Shaping a minibinder against a RidA family protein

We start with a 63-residue minibinder that lays its third strand alongside a strand of its target, a RidA family protein from Actinomycetes. Nothing here is measured in a lab: every structure and every outcome is a computer prediction.

Here is the target: MARITKVTNAPAPSGRYSHAIVANGLIFCAGQGSKDPDTWVEAGLDLDEDGTIVGYDIRVQARGCFRNLSSVLASAGAGLDDVVEVNVYLVDMNDFAAMNEVFAEVFPDVQPVRTTIGVAGLPGRNFIEIRAVAVAPKPGEEQR

And here is the starting binder: VEYDIDVTLRKEEGIGWWATVRATSPEEKPRVIVPFIWDPKGRLTEDEVRAEAVAIARRMLAR

In silico complex, binder last:
């Protein structure tokens, strides 16, 4: 079992949890919002000068989530093509079709199993969060 | 309302681009829009990314 806690190009955990755990040939990834790990601002927000949310673009937020997931997977020697399961959490189910377009963009060849549910809220200024499980590379194999 | 647009880009090789779009107007408070543009295969030029970031921002500003 390997614990991954030091992914500098993904948002640092906001509590006592790991970016990912590698166990039994699988990579269990923590949930990812759309936060830029450098600026700490969620992707796809439209903010006024006071920092109040005026609006958001769910496609941009979804791409940010998968960007953060990709960084965590890379730290375990894997990529998005190794993903076998995705859980998608939406604050507003009216965003499903737009999220689904991004999902097809990210996984054009690999078709992971998926669950999508509506939630009452998410941490930070996120309207989508994703959680994934991927296949870990075998010893002596590396992602390209 | 017509906004003046300023865009700052930050490339992440093999992943895509972060953009910060600052929209200003003499008539309205400034707005900040934060696109992320997915480009893992590196197909987009900086000019194309800037144009996409502006397009995202203008759609959000029109709401």

Binder residues P30, V32 and V34 make backbone hydrogen bonds along the target's stretch from G44 to E49. The binder's I15, W18, F36 and W38 gather around R67 on a target helix. Salt bridges join binder R10 to target D36 and D38, binder E12 to target R67, binder K29 to target D50, and binder R31 to target D46. This design is our first lead, and each mutant is built on the current lead.

1. Compared with the starting design, the binder carrying R10K and K29R shows a predicted loss of affinity. Both swaps keep a positive charge where there was a salt bridge, yet the mutant cannot be placed reliably on the target. We can't separate their effects here.

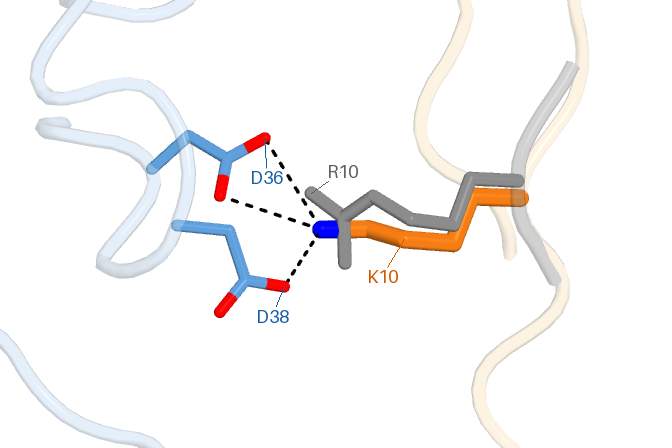
R10K beside target D36 and D38, with the old side chain in gray, the new one in orange and target residues in blue. Only one of the repeated predictions is pictured each time, with dashes for its possible hydrogen bonds; some don't hold up in repeat predictions, and the text doesn't count them.

2. What P30V and V32T do, basically, is boost predicted binding. Both third-strand positions keep their backbone bonds, to target E49 and L47 respectively. V30 adds a hydrogen bond to E49, and binder K29 gains a salt bridge to target D48. Valine and threonine favor strands, which may steady this edge. We carry both forward.

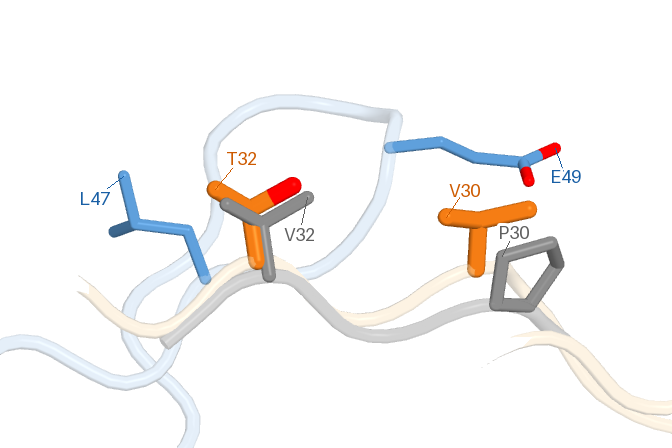
P30V and V32T beside target L47 and E49.

3. Against the target, the E2D and M60R mutant is predicted to perform far worse than the current lead. Binder E2, in a loop, has no lasting contact, while M60, on the helix, rests against target D46, Y56 and D57. Arginine may suit that packing poorly despite the nearby acids, but no dependable complex emerges to check.

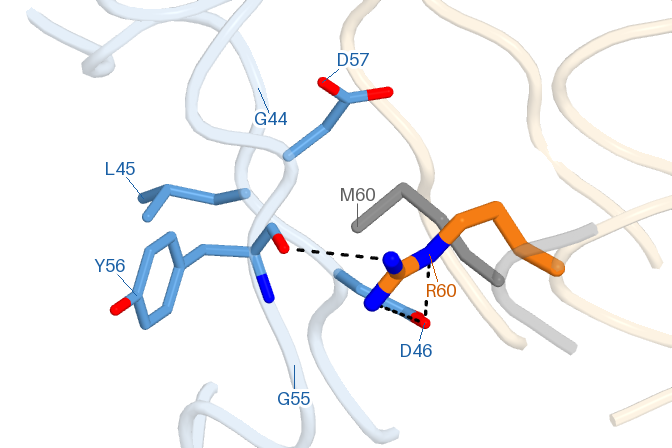
M60R with target G44, L45, D46, G55, Y56 and D57.

4. For modelled binding, M60F with R63Y is very harmful. The binder's own R63 makes no regular contact, so we might suspect the rigid ring replacing its flexible M60. With paired swaps and an uncertain placement, that remains a suspicion.

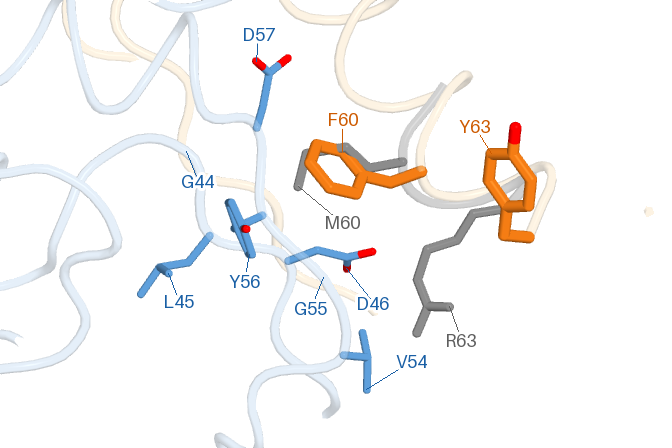
M60F and R63Y with target G44 to D46 and V54 to D57.

5. According to the prediction, R10K alone makes the binder worse at holding the target. This first-strand arginine bridges D36 and D38 in a target loop and lies against D38. Its broad, flat charged group may fit there better than lysine's compact tip, though the mutant's position is unresolved.

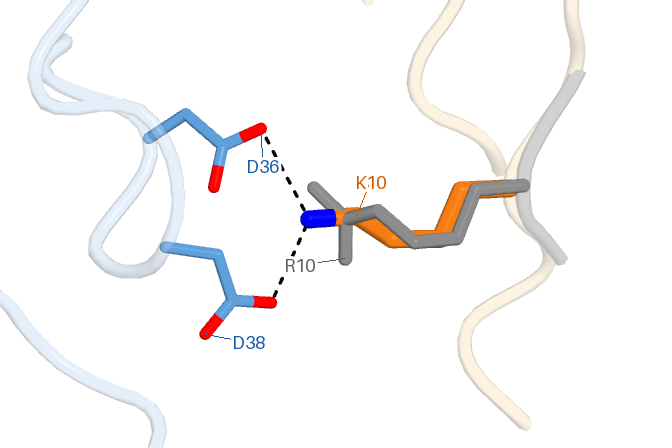
R10K near target D36 and D38.

6. Compared with the current lead, the binder carrying V34A and R63Y loses predicted affinity. Binder V34 touches target V41 while its backbone pairs with target G44 and L45. Alanine offers less surface for packing, but we have no trustworthy structure, and the tyrosine may contribute.

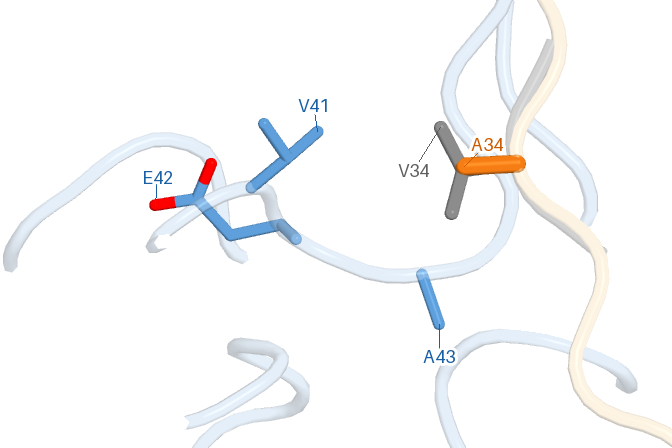
V34A with target V41, E42 and A43.

7. What L61F does is sharply reduce predicted binding. This leucine on the binder's helix only grazes target D46, and the mutant finds no convincing placement. The contacts don't explain so large a loss.

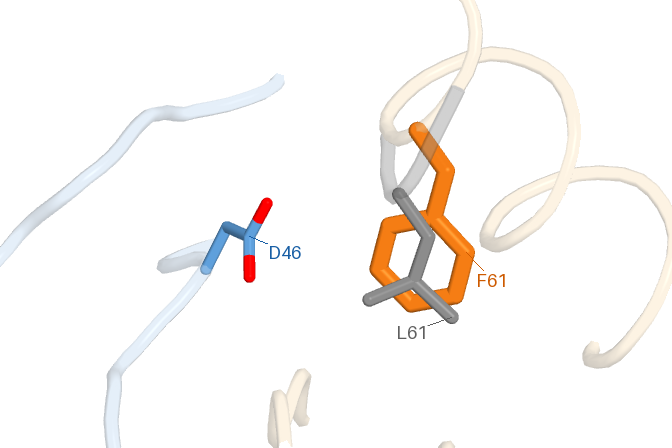
L61F beside target D46.

8. Against the target, the V34S mutant is predicted to perform far better than the current lead. Serine gives up valine's contact with target V41, keeps the strand pairing, and hydrogen bonds through its side chain to the backbone of target E42, G44 and L45. A small hydroxyl seems to suit this exposed backbone, offering something valine and alanine lack. Binder K29 loses its contacts with target D48, but we keep the swap.

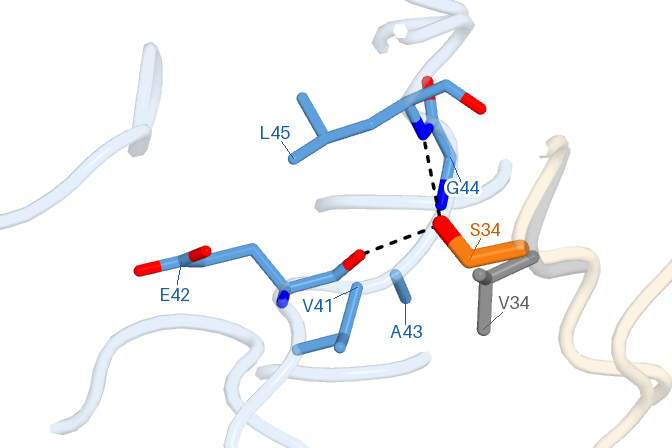
V34S with target V41 through L45.

9. For computed binding, E28L with W38D is very damaging. Binder E28 only brushes target E49, whereas W38 lies against target R63, F66, R67 and L80. Charge might be unwelcome on that partly hydrophobic patch, or the new leucine might be the trouble. There is no reliable complex to tell us.

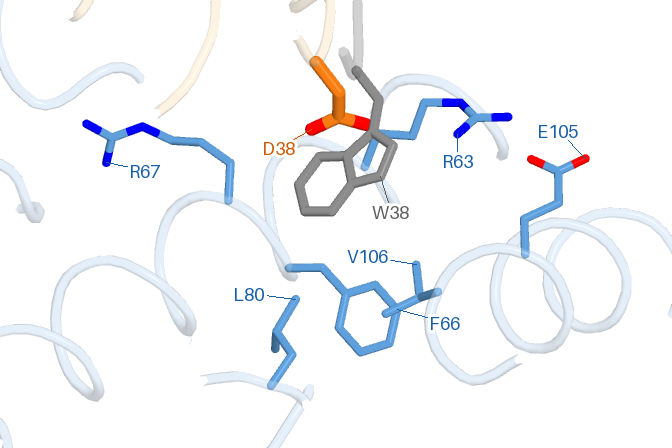
W38D with target R63, F66, R67, L80, E105 and V106.

10. According to the prediction, W18D and K29R make the binder much worse at holding the target. From the second strand, W18 spreads across target K35, D36, P37, A43 and R67, while binder K29 now hardly reaches the target. The mutant's placement is uncertain, but trading a broad ring for an acid near target D36 is a plausible cause.

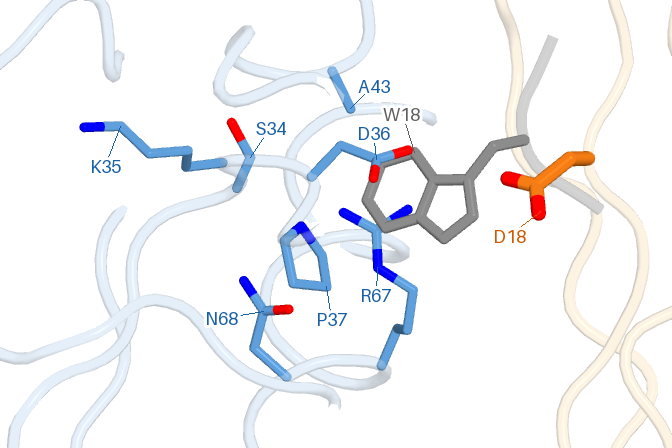
W18D with target S34 to P37, A43, R67 and N68.

11. Compared with the current lead, the binder carrying R10E and R31Y shows a large loss of predicted affinity. Glutamate would face like charges at target D36 and D38, and tyrosine cannot reproduce binder R31's salt bridge to target D46. Either could matter, and no clear binding arrangement emerges.

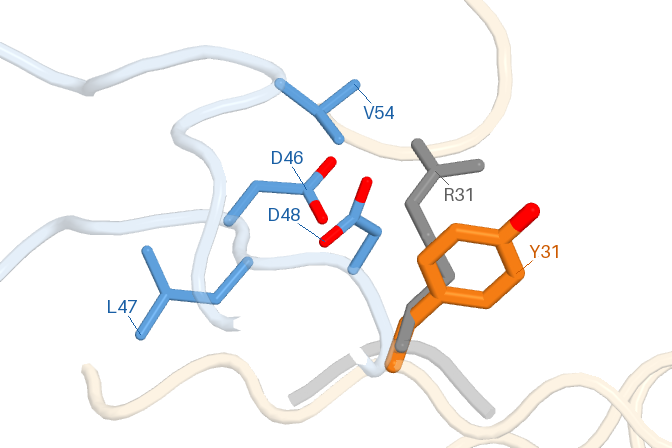
R31Y, laid onto the earlier design's pose, with target D46, L47, D48 and V54.

12. What I33M and P35L do is improve predicted binding. Methionine keeps isoleucine's contact with target D46, and leucine settles against target V60, which proline scarcely reached. Fuller packing and a more regular strand may outweigh binder S34's lost side-chain bonds to target E42 and G44. Both swaps join the lead.

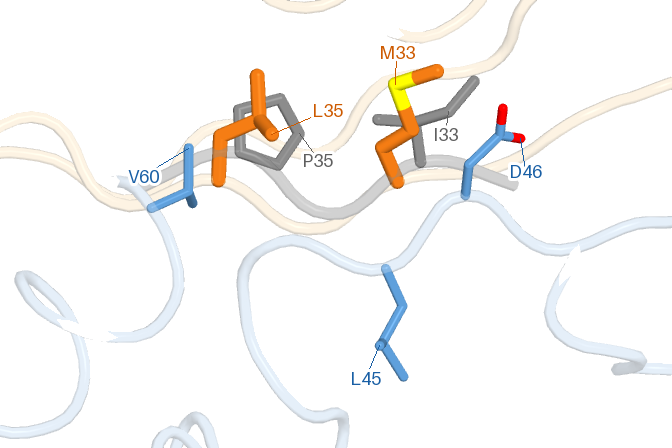
I33M and P35L with target L45, D46 and V60.

13. Against the target, the R10K and M33V mutant is expected to perform worse than the current lead. Lysine keeps the salt bridges to target D36 and D38 but loses arginine's packing on D38. Valine still meets target D46, while binder L35 slips off target V60. The loss fits what R10K did alone, though valine may share in it.

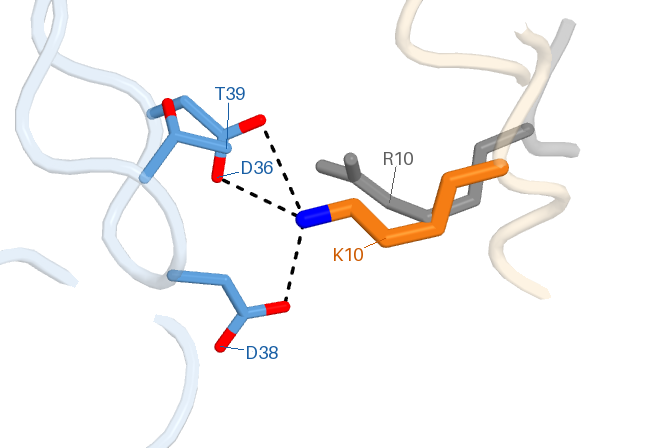
R10K with target D36, D38 and T39.

14. For predicted binding, F36E is very harmful. The phenylalanine lies against target R63 and R67, whereas glutamate touches only R67 and forms no salt bridge. You might expect an acid to suit arginines, but their side chains also offer surface for hydrophobic packing, and that seems to count for more here.

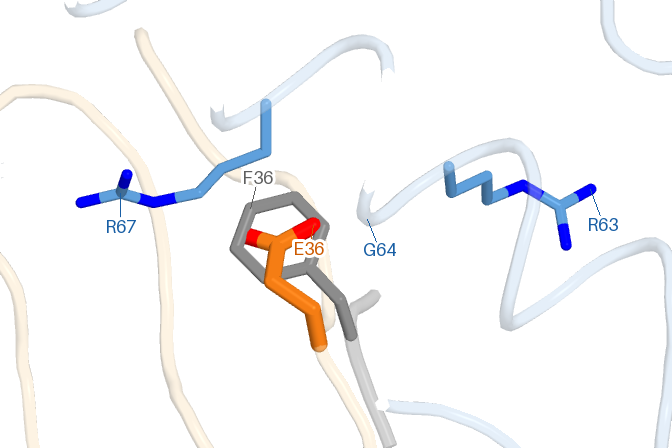
F36E with target R63, G64 and R67.

15. According to the prediction, R10Y and T32N weaken the binder's hold on the target. Tyrosine loses the salt bridges to target D36 and D38 and finds no steady partner, while asparagine preserves the backbone bond to target L47. That points toward position 10, without clearing the asparagine.

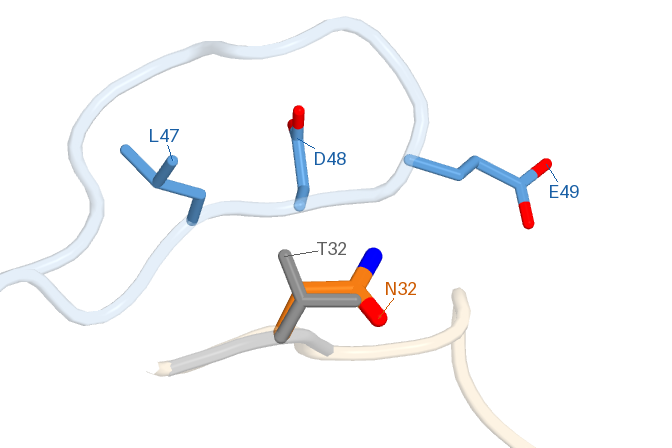
T32N with target L47, D48 and E49.

16. Compared with the current lead, the binder carrying W38N shows essentially no change in predicted affinity. Tryptophan covers target R63, F66, R67, L80 and V106, and asparagine keeps none of this, so the contacts don't explain the tie. It does suggest that the loss with E28L and W38D involves more than a missing ring. The lead retains W38.

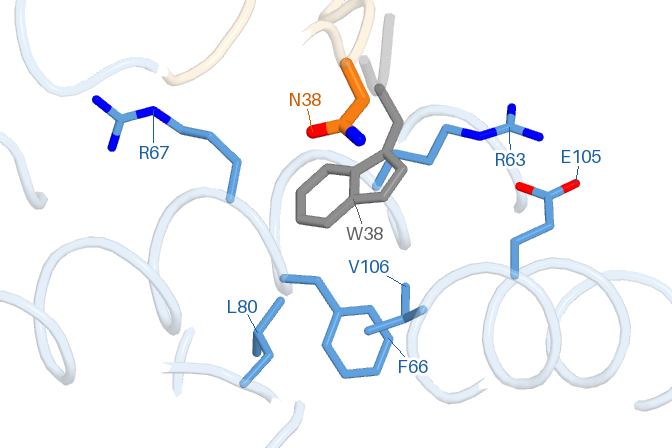
W38N with target R63, F66, R67, L80, E105 and V106.

17. What F36L and I56L do is strengthen modelled binding. L36 preserves the packing against target R63 and R67 and adds a backbone hydrogen bond to that R63. Position 56, on the binder's helix, still only skims the target. Binder E12 and W38 also gain packing on target R67 and E105, respectively. We keep both swaps and credit them jointly.

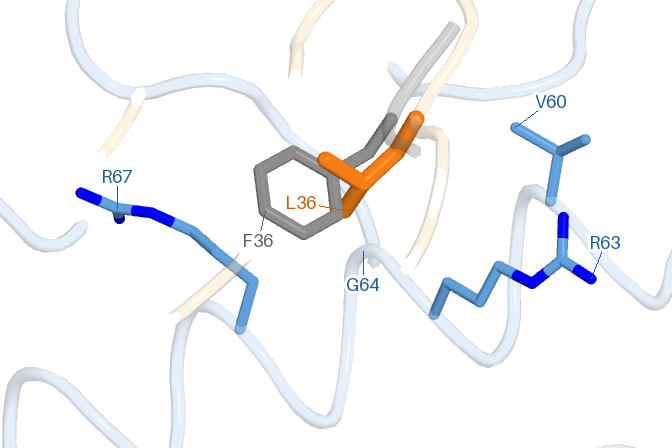
F36L with target V60, R63, G64 and R67.

18. Against the target, the R10K and I15M mutant is predicted to perform worse than the current lead. Lysine again bridges target D36 and D38, and methionine reaches target S70 as well as R67. However, binder E12 loses its packing on target R67, and binder L36 its hydrogen bond to target R63. Those losses may outweigh the added reach.

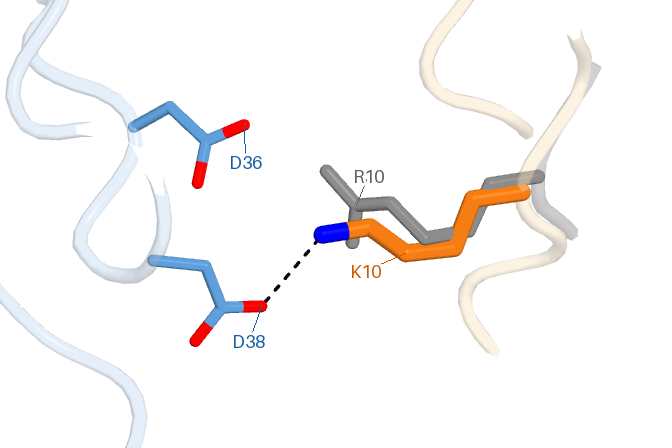
R10K beside target D36 and D38.

The best design is therefore mutant 17, carrying P30V, V32T, I33M, V34S, P35L, F36L and I56L. It is predicted to bind far better than the start, with a confidently modelled interface.

Here is its sequence: VEYDIDVTLRKEEGIGWWATVRATSPEEKVRTMSLLIWDPKGRLTEDEVRAEAVALARRMLAR

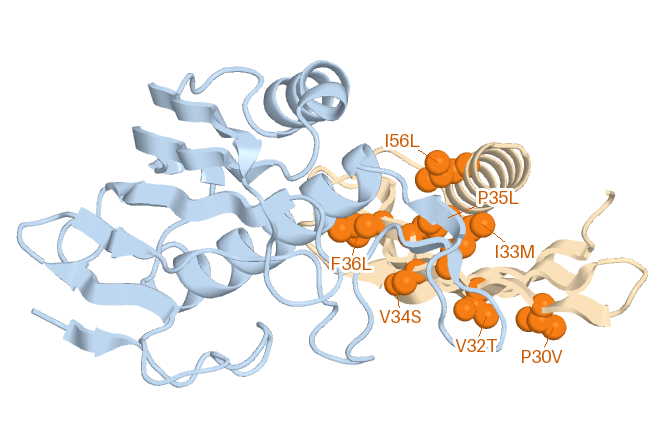
The whole final complex, with the target pale blue, the binder pale orange and side chains that differ from the start as orange spheres.

So what does this target want? The predictions favor a binder strand paired along target G44 to E49, with a small polar serine at binder position 34, the one improvement traced to a single swap. They also favor valine and threonine at 30 and 32, and methionine and leucine at 33 and 35, each pair replacing a proline. Binder position 36 does best with a hydrophobic side chain against target R63 and R67, and position 10 with arginine facing target D36 and D38.

Binder W18, R31 and M60 look worth keeping, although they are only ever replaced alongside other swaps, while W38 can give way to asparagine despite its broad contact. In the binder, the predictions argue against lysine at 10, glutamate at 36 and phenylalanine at 61, and, less certainly, against acids at 10, 18 or 38.